User: The target is S-protein homolog 6 from Arabidopsis thaliana, and the binder is an antibody Fv.

Target sequence: LQHDGKVFPMKGPLTRVVIYNDNDYLLGVHCKSRDDDHGFHILQKGGLYGWMFYVNFMNSTLYFCGFSQEQVKKGVFDIYKAVRDSSRCRNCTWEAKEDGIYGYGEIPKKNPLFYKWLM

Starting binder: VH: QVQLVQSGAEVKKPGASVKVSCKASGYTFTYYDMNWMRQAPGQGLEWMGWIYPPINKATYADKFQGRVTFTLDTSISTAYMELSRLRSDDTAVYYCARLFDPVFADEDEEDIWGQGTLVTVSS VL: DVVMTQSPLSLPVTLGQPASISCRSSQSLLDSSGYNLLHWYLQKPGQSPQLLIYLASNRASGVPDRFSGSGSGTDFTLKISRVEAEDVGVYYCMQSLLFPYTFGQGTKLEIK

Modelled complex:
Amino acid sequence: LQHDGKVFPMKGPLTRVVIYNDNDYLLGVHCKSRDDDHGFHILQKGGLYGWMFYVNFMNSTLYFCGFSQEQVKKGVFDIYKAVRDSSRCRNCTWEAKEDGIYGYGEIPKKNPLFYKWLM
Amino acid sequence: QVQLVQSGAEVKKPGASVKVSCKASGYTFTYYDMNWMRQAPGQGLEWMGWIYPPINKATYADKFQGRVTFTLDTSISTAYMELSRLRSDDTAVYYCARLFDPVFADEDEEDIWGQGTLVTVSS
Amino acid sequence: DVVMTQSPLSLPVTLGQPASISCRSSQSLLDSSGYNLLHWYLQKPGQSPQLLIYLASNRASGVPDRFSGSGSGTDFTLKISRVEAEDVGVYYCMQSLLFPYTFGQGTKLEIK
Repeated sequence: LQHDGKVFPMKGPLTRVVIYNDNDYLLGVHCKSRDDDHGFHILQKGGLYGWMFYVNFMNSTLYFCGFSQEQVKKGVFDIYKAVRDSSRCRNCTWEAKEDGIYGYGEIPKKNPLFYKWLM
Repeated sequence: QVQLVQSGAEVKKPGASVKVSCKASGYTFTYYDMNWMRQAPGQGLEWMGWIYPPINKATYADKFQGRVTFTLDTSISTAYMELSRLRSDDTAVYYCARLFDPVFADEDEEDIWGQGTLVTVSS
Repeated sequence: DVVMTQSPLSLPVTLGQPASISCRSSQSLLDSSGYNLLHWYLQKPGQSPQLLIYLASNRASGVPDRFSGSGSGTDFTLKISRVEAEDVGVYYCMQSLLFPYTFGQGTKLEIK
């Protein structure tokens, strides 16, 4: 309902996404959604970057992230996709390892490797 | 109501180990990293490292690498710091803390620190 | 490691007078998003440190508006417009841009 010319959208659950770098090199991370650009971040080994958001009730929330090592692109992946992730995690942790990106949440998958690096 | 409660003071001899506990309450323990700091008598603060509970991964400052271990018991919302091969210059107050992270600033704008645990290493 | 240098290390001040503490880092504390990852803490006698200012210039919850932070890059300043008795303690700047996180040496504020 609209009051005083304002729209008050329905909010879904508060969701956290964290990207953790378990590689021995500096990992570049650049995450975006349709409406937000989180900017470029460099993660040292053991470092993390994350953000919080409400998942919309249309279940259409999408964040994709580009990853790089020393300006060499390693891939662009969907790091949060509501149709896949809203039922598996509220604290969605992604571990970047040598062979790819592992995803963790409150409802674990048998194989946590979601993405292999494209290089 | 958010708090971190640490174990009591310890007196140790050189060469021994000490394990300090840090029990969290009032927030979701597994959502946030846990930092460990220390402060020698009359000295400043020193960061020892942190542990990220969801994946049980710890990062240690180089100075402590090889002597310190961070562990968790998530069933009781408790973090542990164990420091081995103690020396007299390890005498300090040890703190656990959930430090401010600008990524999560929307939830809270404050740190949560334990009360500190004095560890005295003397012969 | 990023070296954090505070001055002065000892700061005697008269009640009701202003105080100013400087913190300099050995490298820029600006992250890629334009935030200065520099924070100020107060450790009152016998207490754990408490956050005063985060991201160089934002007051933490419950911190009186007589405290203000400024600066960018490598040079930062904490100011207290009118010192009160409860402000006694040791003030630390801390950087959280790079591991290991590092603190300044501390500035002990005392009432003359």

Where is the site?

Expert: All structures and outcomes here are computed predictions, not measurements. Numbering runs sequentially along each chain, rather than by an antibody scheme.

The site spans several target strands and nearby loops. Heavy Trp50, Tyr52 and Ile55 together cover target Val18, Tyr20, Leu48 and Thr93, with target Arg16, Asp22 and Glu95 supplying charges nearby. The light chain meets target Phe40, Gln44, Gly46 and Gly47. Each mutant is compared with the parent sequence, meaning the best design so far.

User: Imagine a mutant differing only by heavy D106L. How does its affinity compare?

Expert: Predicted affinity is lower. Heavy Asp106, in CDR-H3, only grazes target Met52, yet with leucine the binder has no reliable placement. So light a contact doesn't explain the loss.

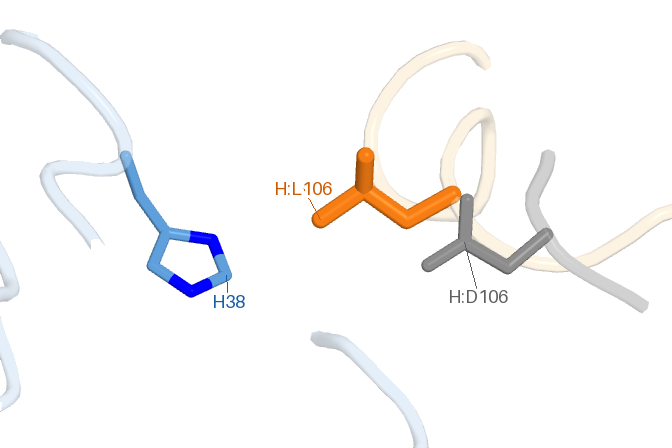
Heavy D106L near target His38, with the old binder laid onto the new pose, the old side chain gray, the new one orange and target residues blue. In every panel, a dashed line is a polar contact in that particular model; the text goes by what most predictions agree on, which may be fewer bonds.

User: Is heavy F104D a gain, a loss or neutral for binding?

Expert: A predicted loss. Heavy Phe104 in CDR-H3 rests against target Arg16, and aspartate leaves the pose uncertain. An acid might seem a natural partner for arginine, but a broad aromatic face probably suits this spot better.

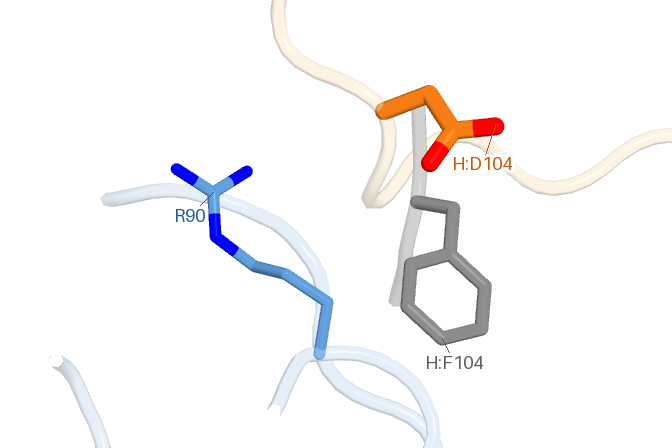
Heavy F104D near target Arg90, with the old binder overlaid on the new pose.

User: Light L98Q: keep or toss?

Expert: Toss; modelled binding worsens. Light Leu98 in CDR-L3 just brushes target Gln44. Glutamine could in principle hydrogen-bond there, but no dependable pose emerges, and the contacts offer no clear cause.

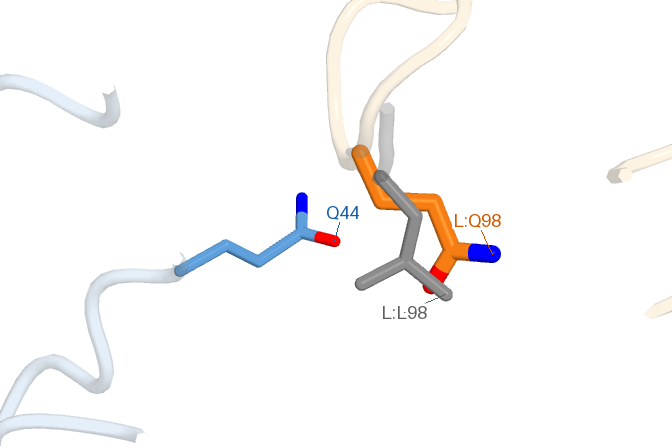
Light L98Q beside target Gln44.

User: Does heavy K57Y enhance affinity, reduce it or leave it alone?

Expert: It slightly reduces predicted affinity. Heavy Lys57 in CDR-H2 lies against target Tyr20 and forms salt bridges with target Asp22 and Glu95. The mutant's placement is uncertain, but neutral tyrosine cannot pair with those charges, which likely accounts for the cost.

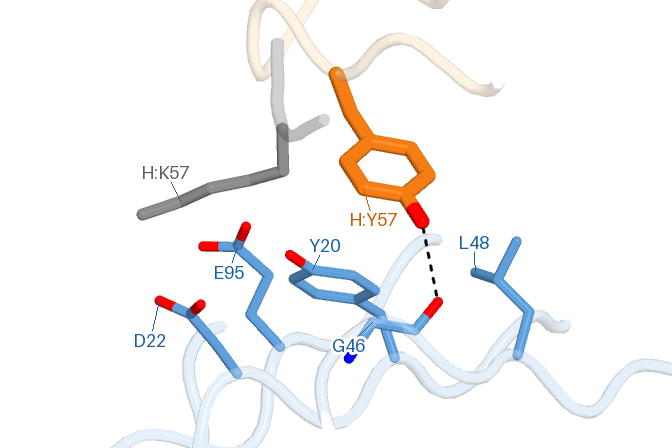
Heavy K57Y among target Tyr20, Asp22 and Glu95.

User: Suppose heavy A58D, light S32Q and light L97F come together. How does affinity compare?

Expert: It is computed to be lower, with no trustworthy pose. In the parent sequence, light Ser32 hydrogen-bonds to the backbone of target Phe40, while heavy Ala58 skims target Tyr20 and light Leu97 skims target Gln44. Each replacement adds bulk, but none can be blamed individually.

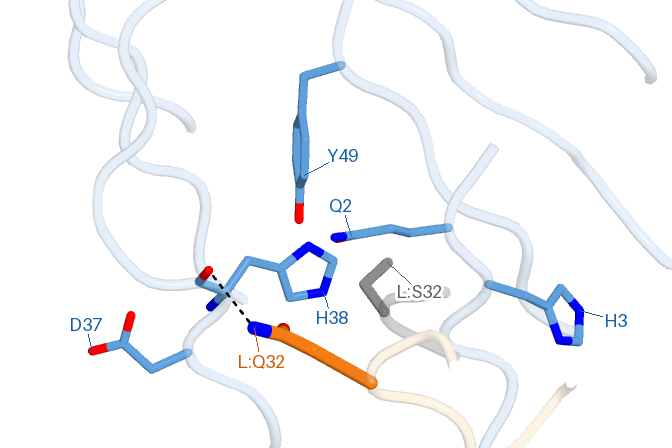
Light S32Q near target Asp37, His38 and Tyr49, with the old binder overlaid on the new pose.

User: Label heavy Y52F: gain, loss or neutral?

Expert: A modelled loss. Heavy Tyr52 sits against target Val18, Leu48 and Thr93 and hydrogen-bonds to that threonine. Phenylalanine retains the ring yet gives no settled pose, suggesting that the hydroxyl's bond matters.

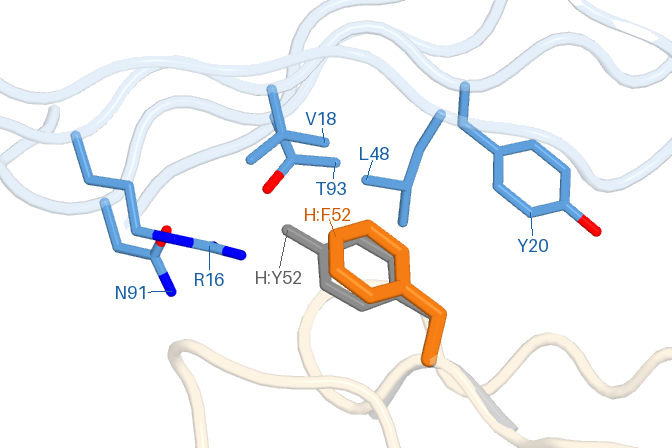
Heavy Y52F among target Val18, Leu48 and Thr93.

User: Light S32G, S33D and L98F together: keep or toss?

Expert: Keep; predicted binding improves, and this becomes the parent sequence. In CDR-L1, Gly32 gives up serine's hydrogen bond to target Phe40, but Asp33 presses against target His41 and hydrogen-bonds to it, where serine hardly reaches. Light Phe98, like leucine, only grazes target Gln44, and heavy Phe104 gains contact with target Val18. The aspartate–histidine pairing plausibly helps, though no mutant isolates it.

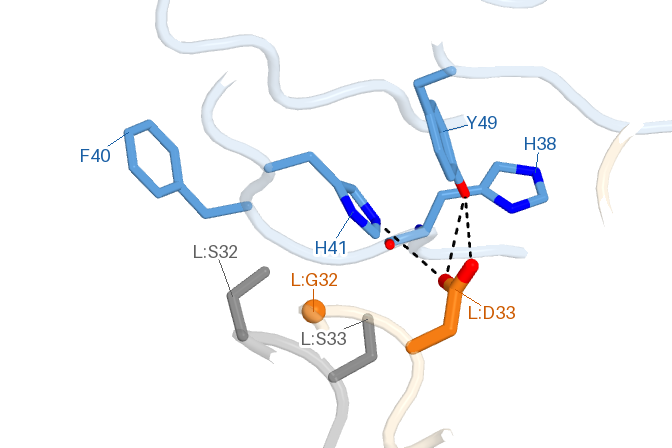
Light S33D and S32G near target His38, Phe40, His41 and Tyr49.

User: Categorise heavy V103L: affinity-enhancing, reducing or neutral?

Expert: Affinity-reducing, by prediction. Heavy Val103 fits against target Tyr49 and Gly50, whereas leucine holds only Tyr49. The longer side chain seems to fit less well, and a new hydrogen bond from heavy Tyr31 to target Glu106 does not compensate.

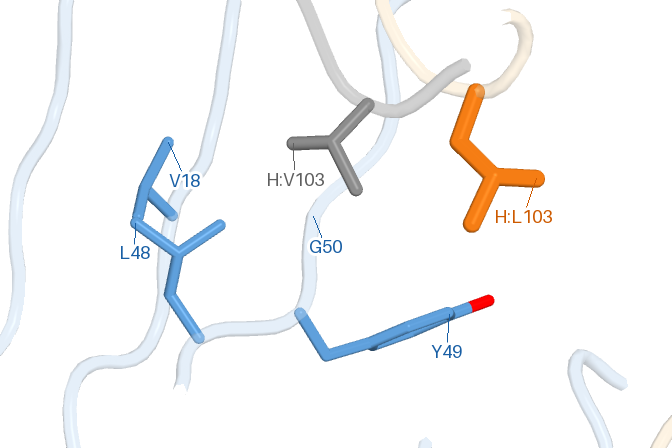
Heavy V103L beside target Leu48, Tyr49 and Gly50.

User: Imagine the parent sequence with heavy W50L, I55F and K57Y. What happens to affinity?

Expert: Expected affinity is far lower, and the binder cannot be placed reliably. These replacements alter much of CDR-H2's contact surface: Trp50 on target Leu48, Ile55 on target Tyr20, Glu95 and Tyr104, and the Lys57 salt bridges. Heavy K57Y alone costs little in the starting binder, so the other replacements or their combination probably contribute.

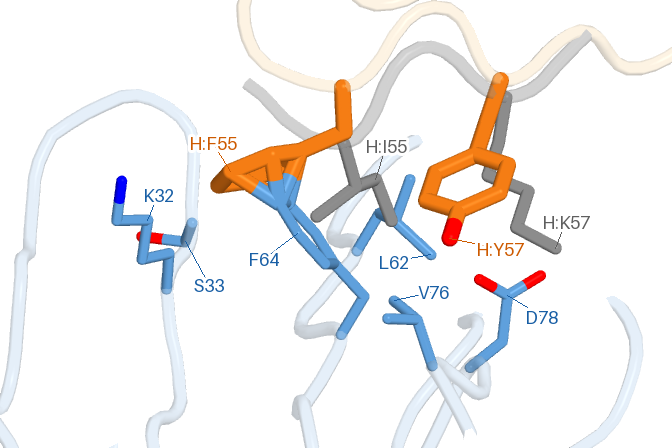
Heavy I55F and K57Y near target Leu62, Phe64 and Val76, with the old binder overlaid on the new pose.

User: Gain, loss or neutral for heavy F104I?

Expert: A large predicted loss. Heavy Phe104 now lies against target Arg16, Val18 and Leu48, and isoleucine yields no convincing pose. Hydrophobicity alone appears insufficient. As with aspartate, the missing feature may be a flat ring that suits both arginine and aliphatic neighbours.

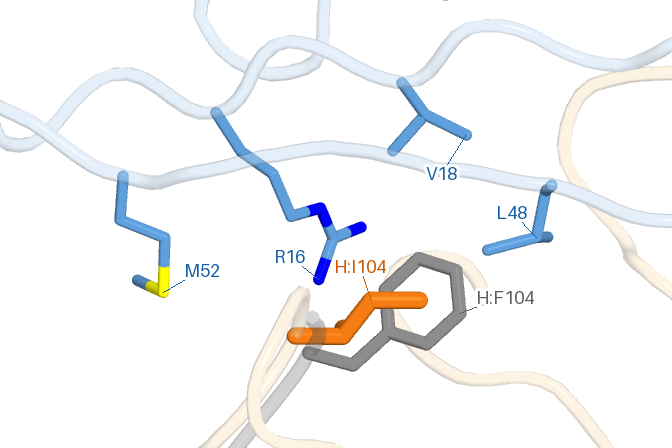
Heavy F104I among target Arg16, Val18, Leu48 and Met52.

User: Heavy D33T: keep or toss?

Expert: Keep; computed binding improves greatly, making this the parent sequence. Both residues at this CDR-H1 position only brush target Leu48, while heavy Tyr31 gains a hydrogen bond to target Glu106. Removing a charge beside a hydrophobic residue may ease burial, but the contacts hardly explain so large a gain.

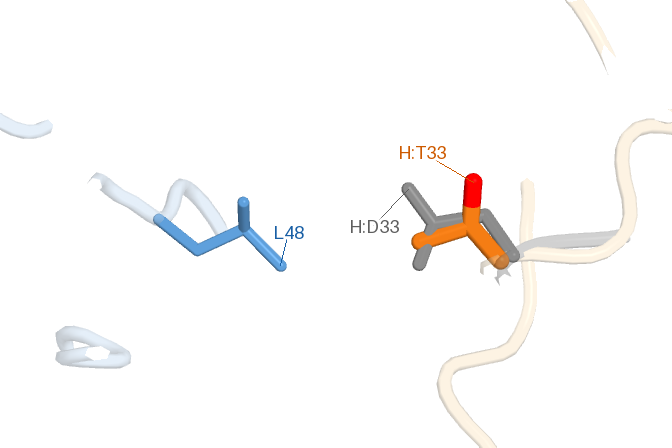
Heavy D33T beside target Leu48.

User: How would you categorise heavy K57Y with light G32T and F99Q?

Expert: Strongly affinity-reducing in the prediction, with the pose unresolved. In the parent sequence, light Phe99 covers target Gln44, Gly46 and Gly47, and its backbone hydrogen-bonds to Gln44. Light Gly32 skims target Phe40 and His41. Losing the ring along with the heavy Lys57 salt bridges is a plausible cause, though the effects cannot be separated.

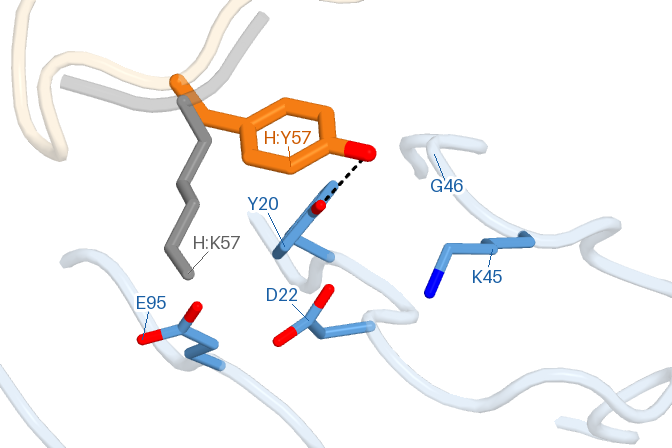
Heavy K57Y near target Tyr20, Asp22 and Glu95.

User: Picture a mutant differing only by heavy P53I. How does its affinity compare?

Expert: Predicted affinity is higher, so this becomes the parent sequence. Neither proline nor isoleucine makes lasting contact with the target here. Elsewhere, the heavy Val103 backbone gains a hydrogen bond to target Arg16, while heavy Thr59 loses its bond and packing with target Gly46. The benefit looks indirect, perhaps through a change in CDR-H2's shape.

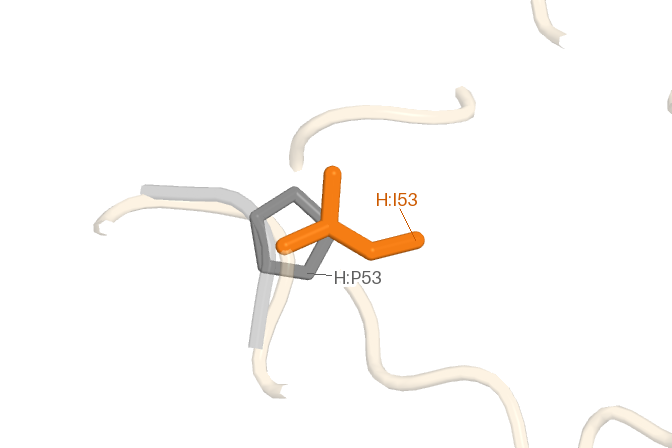
Heavy P53I, with no target residue close enough to draw.

User: Label the mutant with heavy Y31H, I55F and V103Y: gain, loss or neutral?

Expert: A computed loss. Heavy His31 has a looser hold than tyrosine on target Asn91. Heavy Phe55 retains isoleucine's partners and adds target Trp94, but heavy Tyr103 lacks valine's contact with target Leu48 and backbone bond to target Arg16. Heavy Tyr52 also loses target Val18 and Thr93. The larger rings may displace it, though no single cause is isolated.

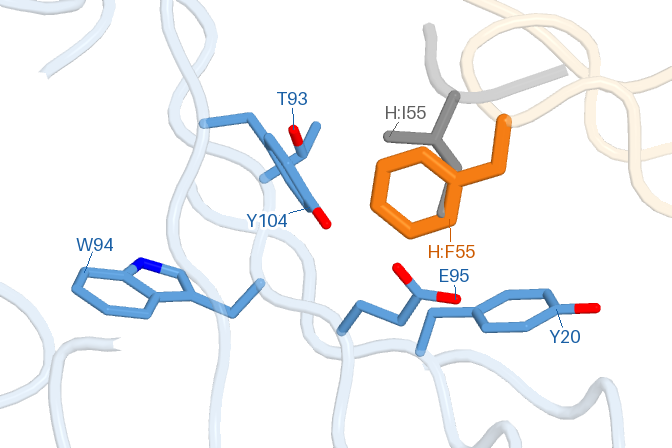
Heavy I55F among target Tyr20, Thr93, Trp94, Glu95 and Tyr104.

User: Light L97Q: keep or toss?

Expert: Either; predicted binding is about the same, and the parent sequence stays. Leucine and glutamine both scarcely reach target Gln44, so this position seems peripheral. Added contact between heavy Tyr31 and target Glu106 brings no evident benefit.

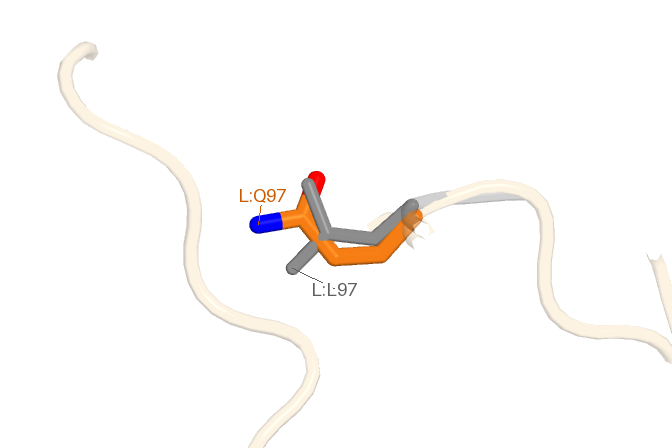
Light L97Q, with no target residue near enough to show.

User: Categorise heavy W50T and T59D with light F99N.

Expert: Strongly affinity-reducing, as modelled, with no credible placement. The mutant removes the heavy Trp50 ring from target Leu48 and the light Phe99 ring from target Gln44, Gly46 and Gly47. It also puts a charge where heavy Thr59 grazes target Tyr20, Lys45 and Gly46. Lost aromatic packing may be responsible, but each replacement's share is unknown.

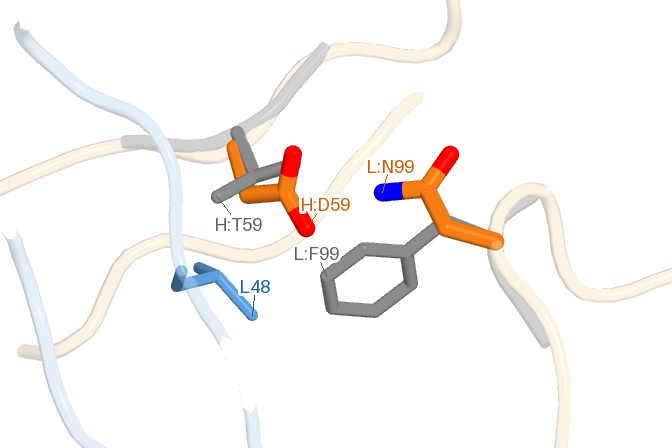
Light F99N and heavy T59D with target Leu48, the old binder overlaid on the new pose.

User: Imagine heavy F104E as the only difference. How does affinity compare?

Expert: It is predicted to be far lower. Phenylalanine's packing against target Arg16, Val18 and Leu48 gives way to glancing contact with target Arg16 and Met52. Neighbouring heavy Val103 loses its bond to Arg16 and its hold on target Leu48 and Tyr49. Although heavy Tyr32 picks up the arginine, CDR-H3 appears to need the ring to stay seated.

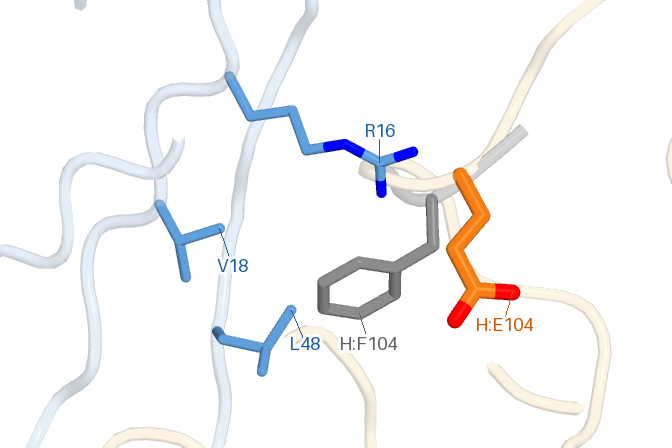
Heavy F104E near target Arg16, Val18 and Leu48.

User: Are light G32F, L97K and F99L together a gain, a loss or neutral?

Expert: A predicted loss. Light Leu99 retains the bond and packing with target Gln44 but no longer covers target Gly46 and Gly47. Light Phe32 leans on target Phe40, which glycine only skims, and light Lys97 remains marginal. Light Asp33 also loses packing with target His41, as does heavy Phe104 with target Arg16. The cost may be spread across these changes.

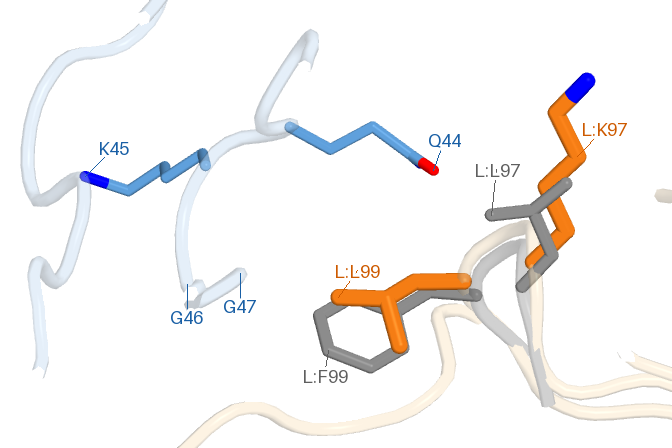
Light F99L and L97K near target Gln44, Lys45, Gly46 and Gly47.

User: Heavy Y31K: keep or toss?

Expert: Either; expected binding is roughly unchanged, so the parent sequence stays. Tyrosine rests on target Asn91, while lysine merely brushes it and target Arg16. Light Asp33 loses packing with target His41, but heavy Trp50 and Thr59 gain hydrogen bonds to the target Gly46 backbone, possibly balancing the losses.

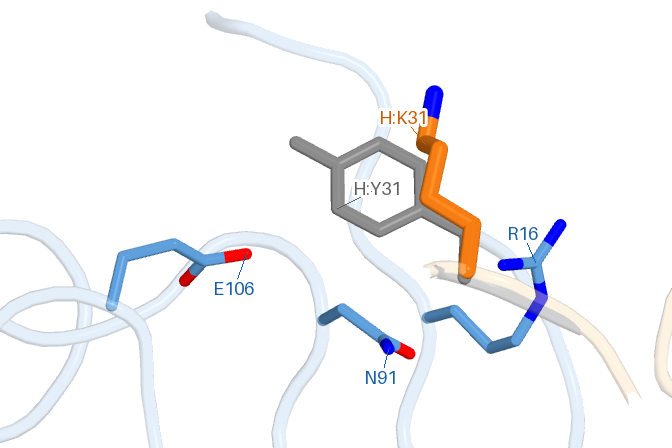
Heavy Y31K near target Arg16, Asn91 and Glu106.

User: Which design is best overall?

Expert: The one carrying heavy D33T and P53I with light S32G, S33D and L98F. Its predicted binding is far better than the starting binder's, and its interface is modelled with confidence.

Its sequence is: VH: QVQLVQSGAEVKKPGASVKVSCKASGYTFTYYTMNWMRQAPGQGLEWMGWIYIPINKATYADKFQGRVTFTLDTSISTAYMELSRLRSDDTAVYYCARLFDPVFADEDEEDIWGQGTLVTVSS VL: DVVMTQSPLSLPVTLGQPASISCRSSQSLLDGDGYNLLHWYLQKPGQSPQLLIYLASNRASGVPDRFSGSGSGTDFTLKISRVEAEDVGVYYCMQSLFFPYTFGQGTKLEIK

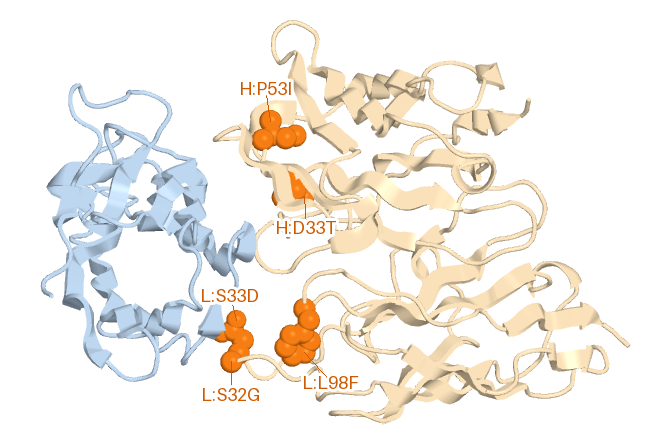
The whole final complex, with the target pale blue, the binder pale orange and side chains that differ from the start as orange spheres.

User: What does this target want from a binder?

Expert: The predictions favor aromatic cover over the strands. That means phenylalanine at heavy 104 against target Arg16, Val18 and Leu48, and tyrosine at heavy 52, whose hydroxyl reaches target Thr93. Compact valine suits heavy 103 beside target Tyr49 and Gly50. Heavy Trp50, heavy Ile55 and light Phe99 extend the packing, though their evidence comes from combined replacements.

Around that core, the favored design supplies polar partners: heavy Lys57 for target Asp22 and Glu95, heavy Asp106 in a salt bridge with target Arg16, and light Asp33 against target His41 with a hydrogen bond to target Tyr49. Positions with little direct contact matter too, with threonine preferred to aspartate at heavy 33 and isoleucine to proline at heavy 53. Heavy 31 tolerates lysine, and light 97 tolerates glutamine.

The predictions argue against acids or isoleucine at heavy 104, removing the heavy Tyr52 hydroxyl, enlarging heavy 103, leucine at heavy 106, glutamine at light 98, and replacing several of the main contact residues at once.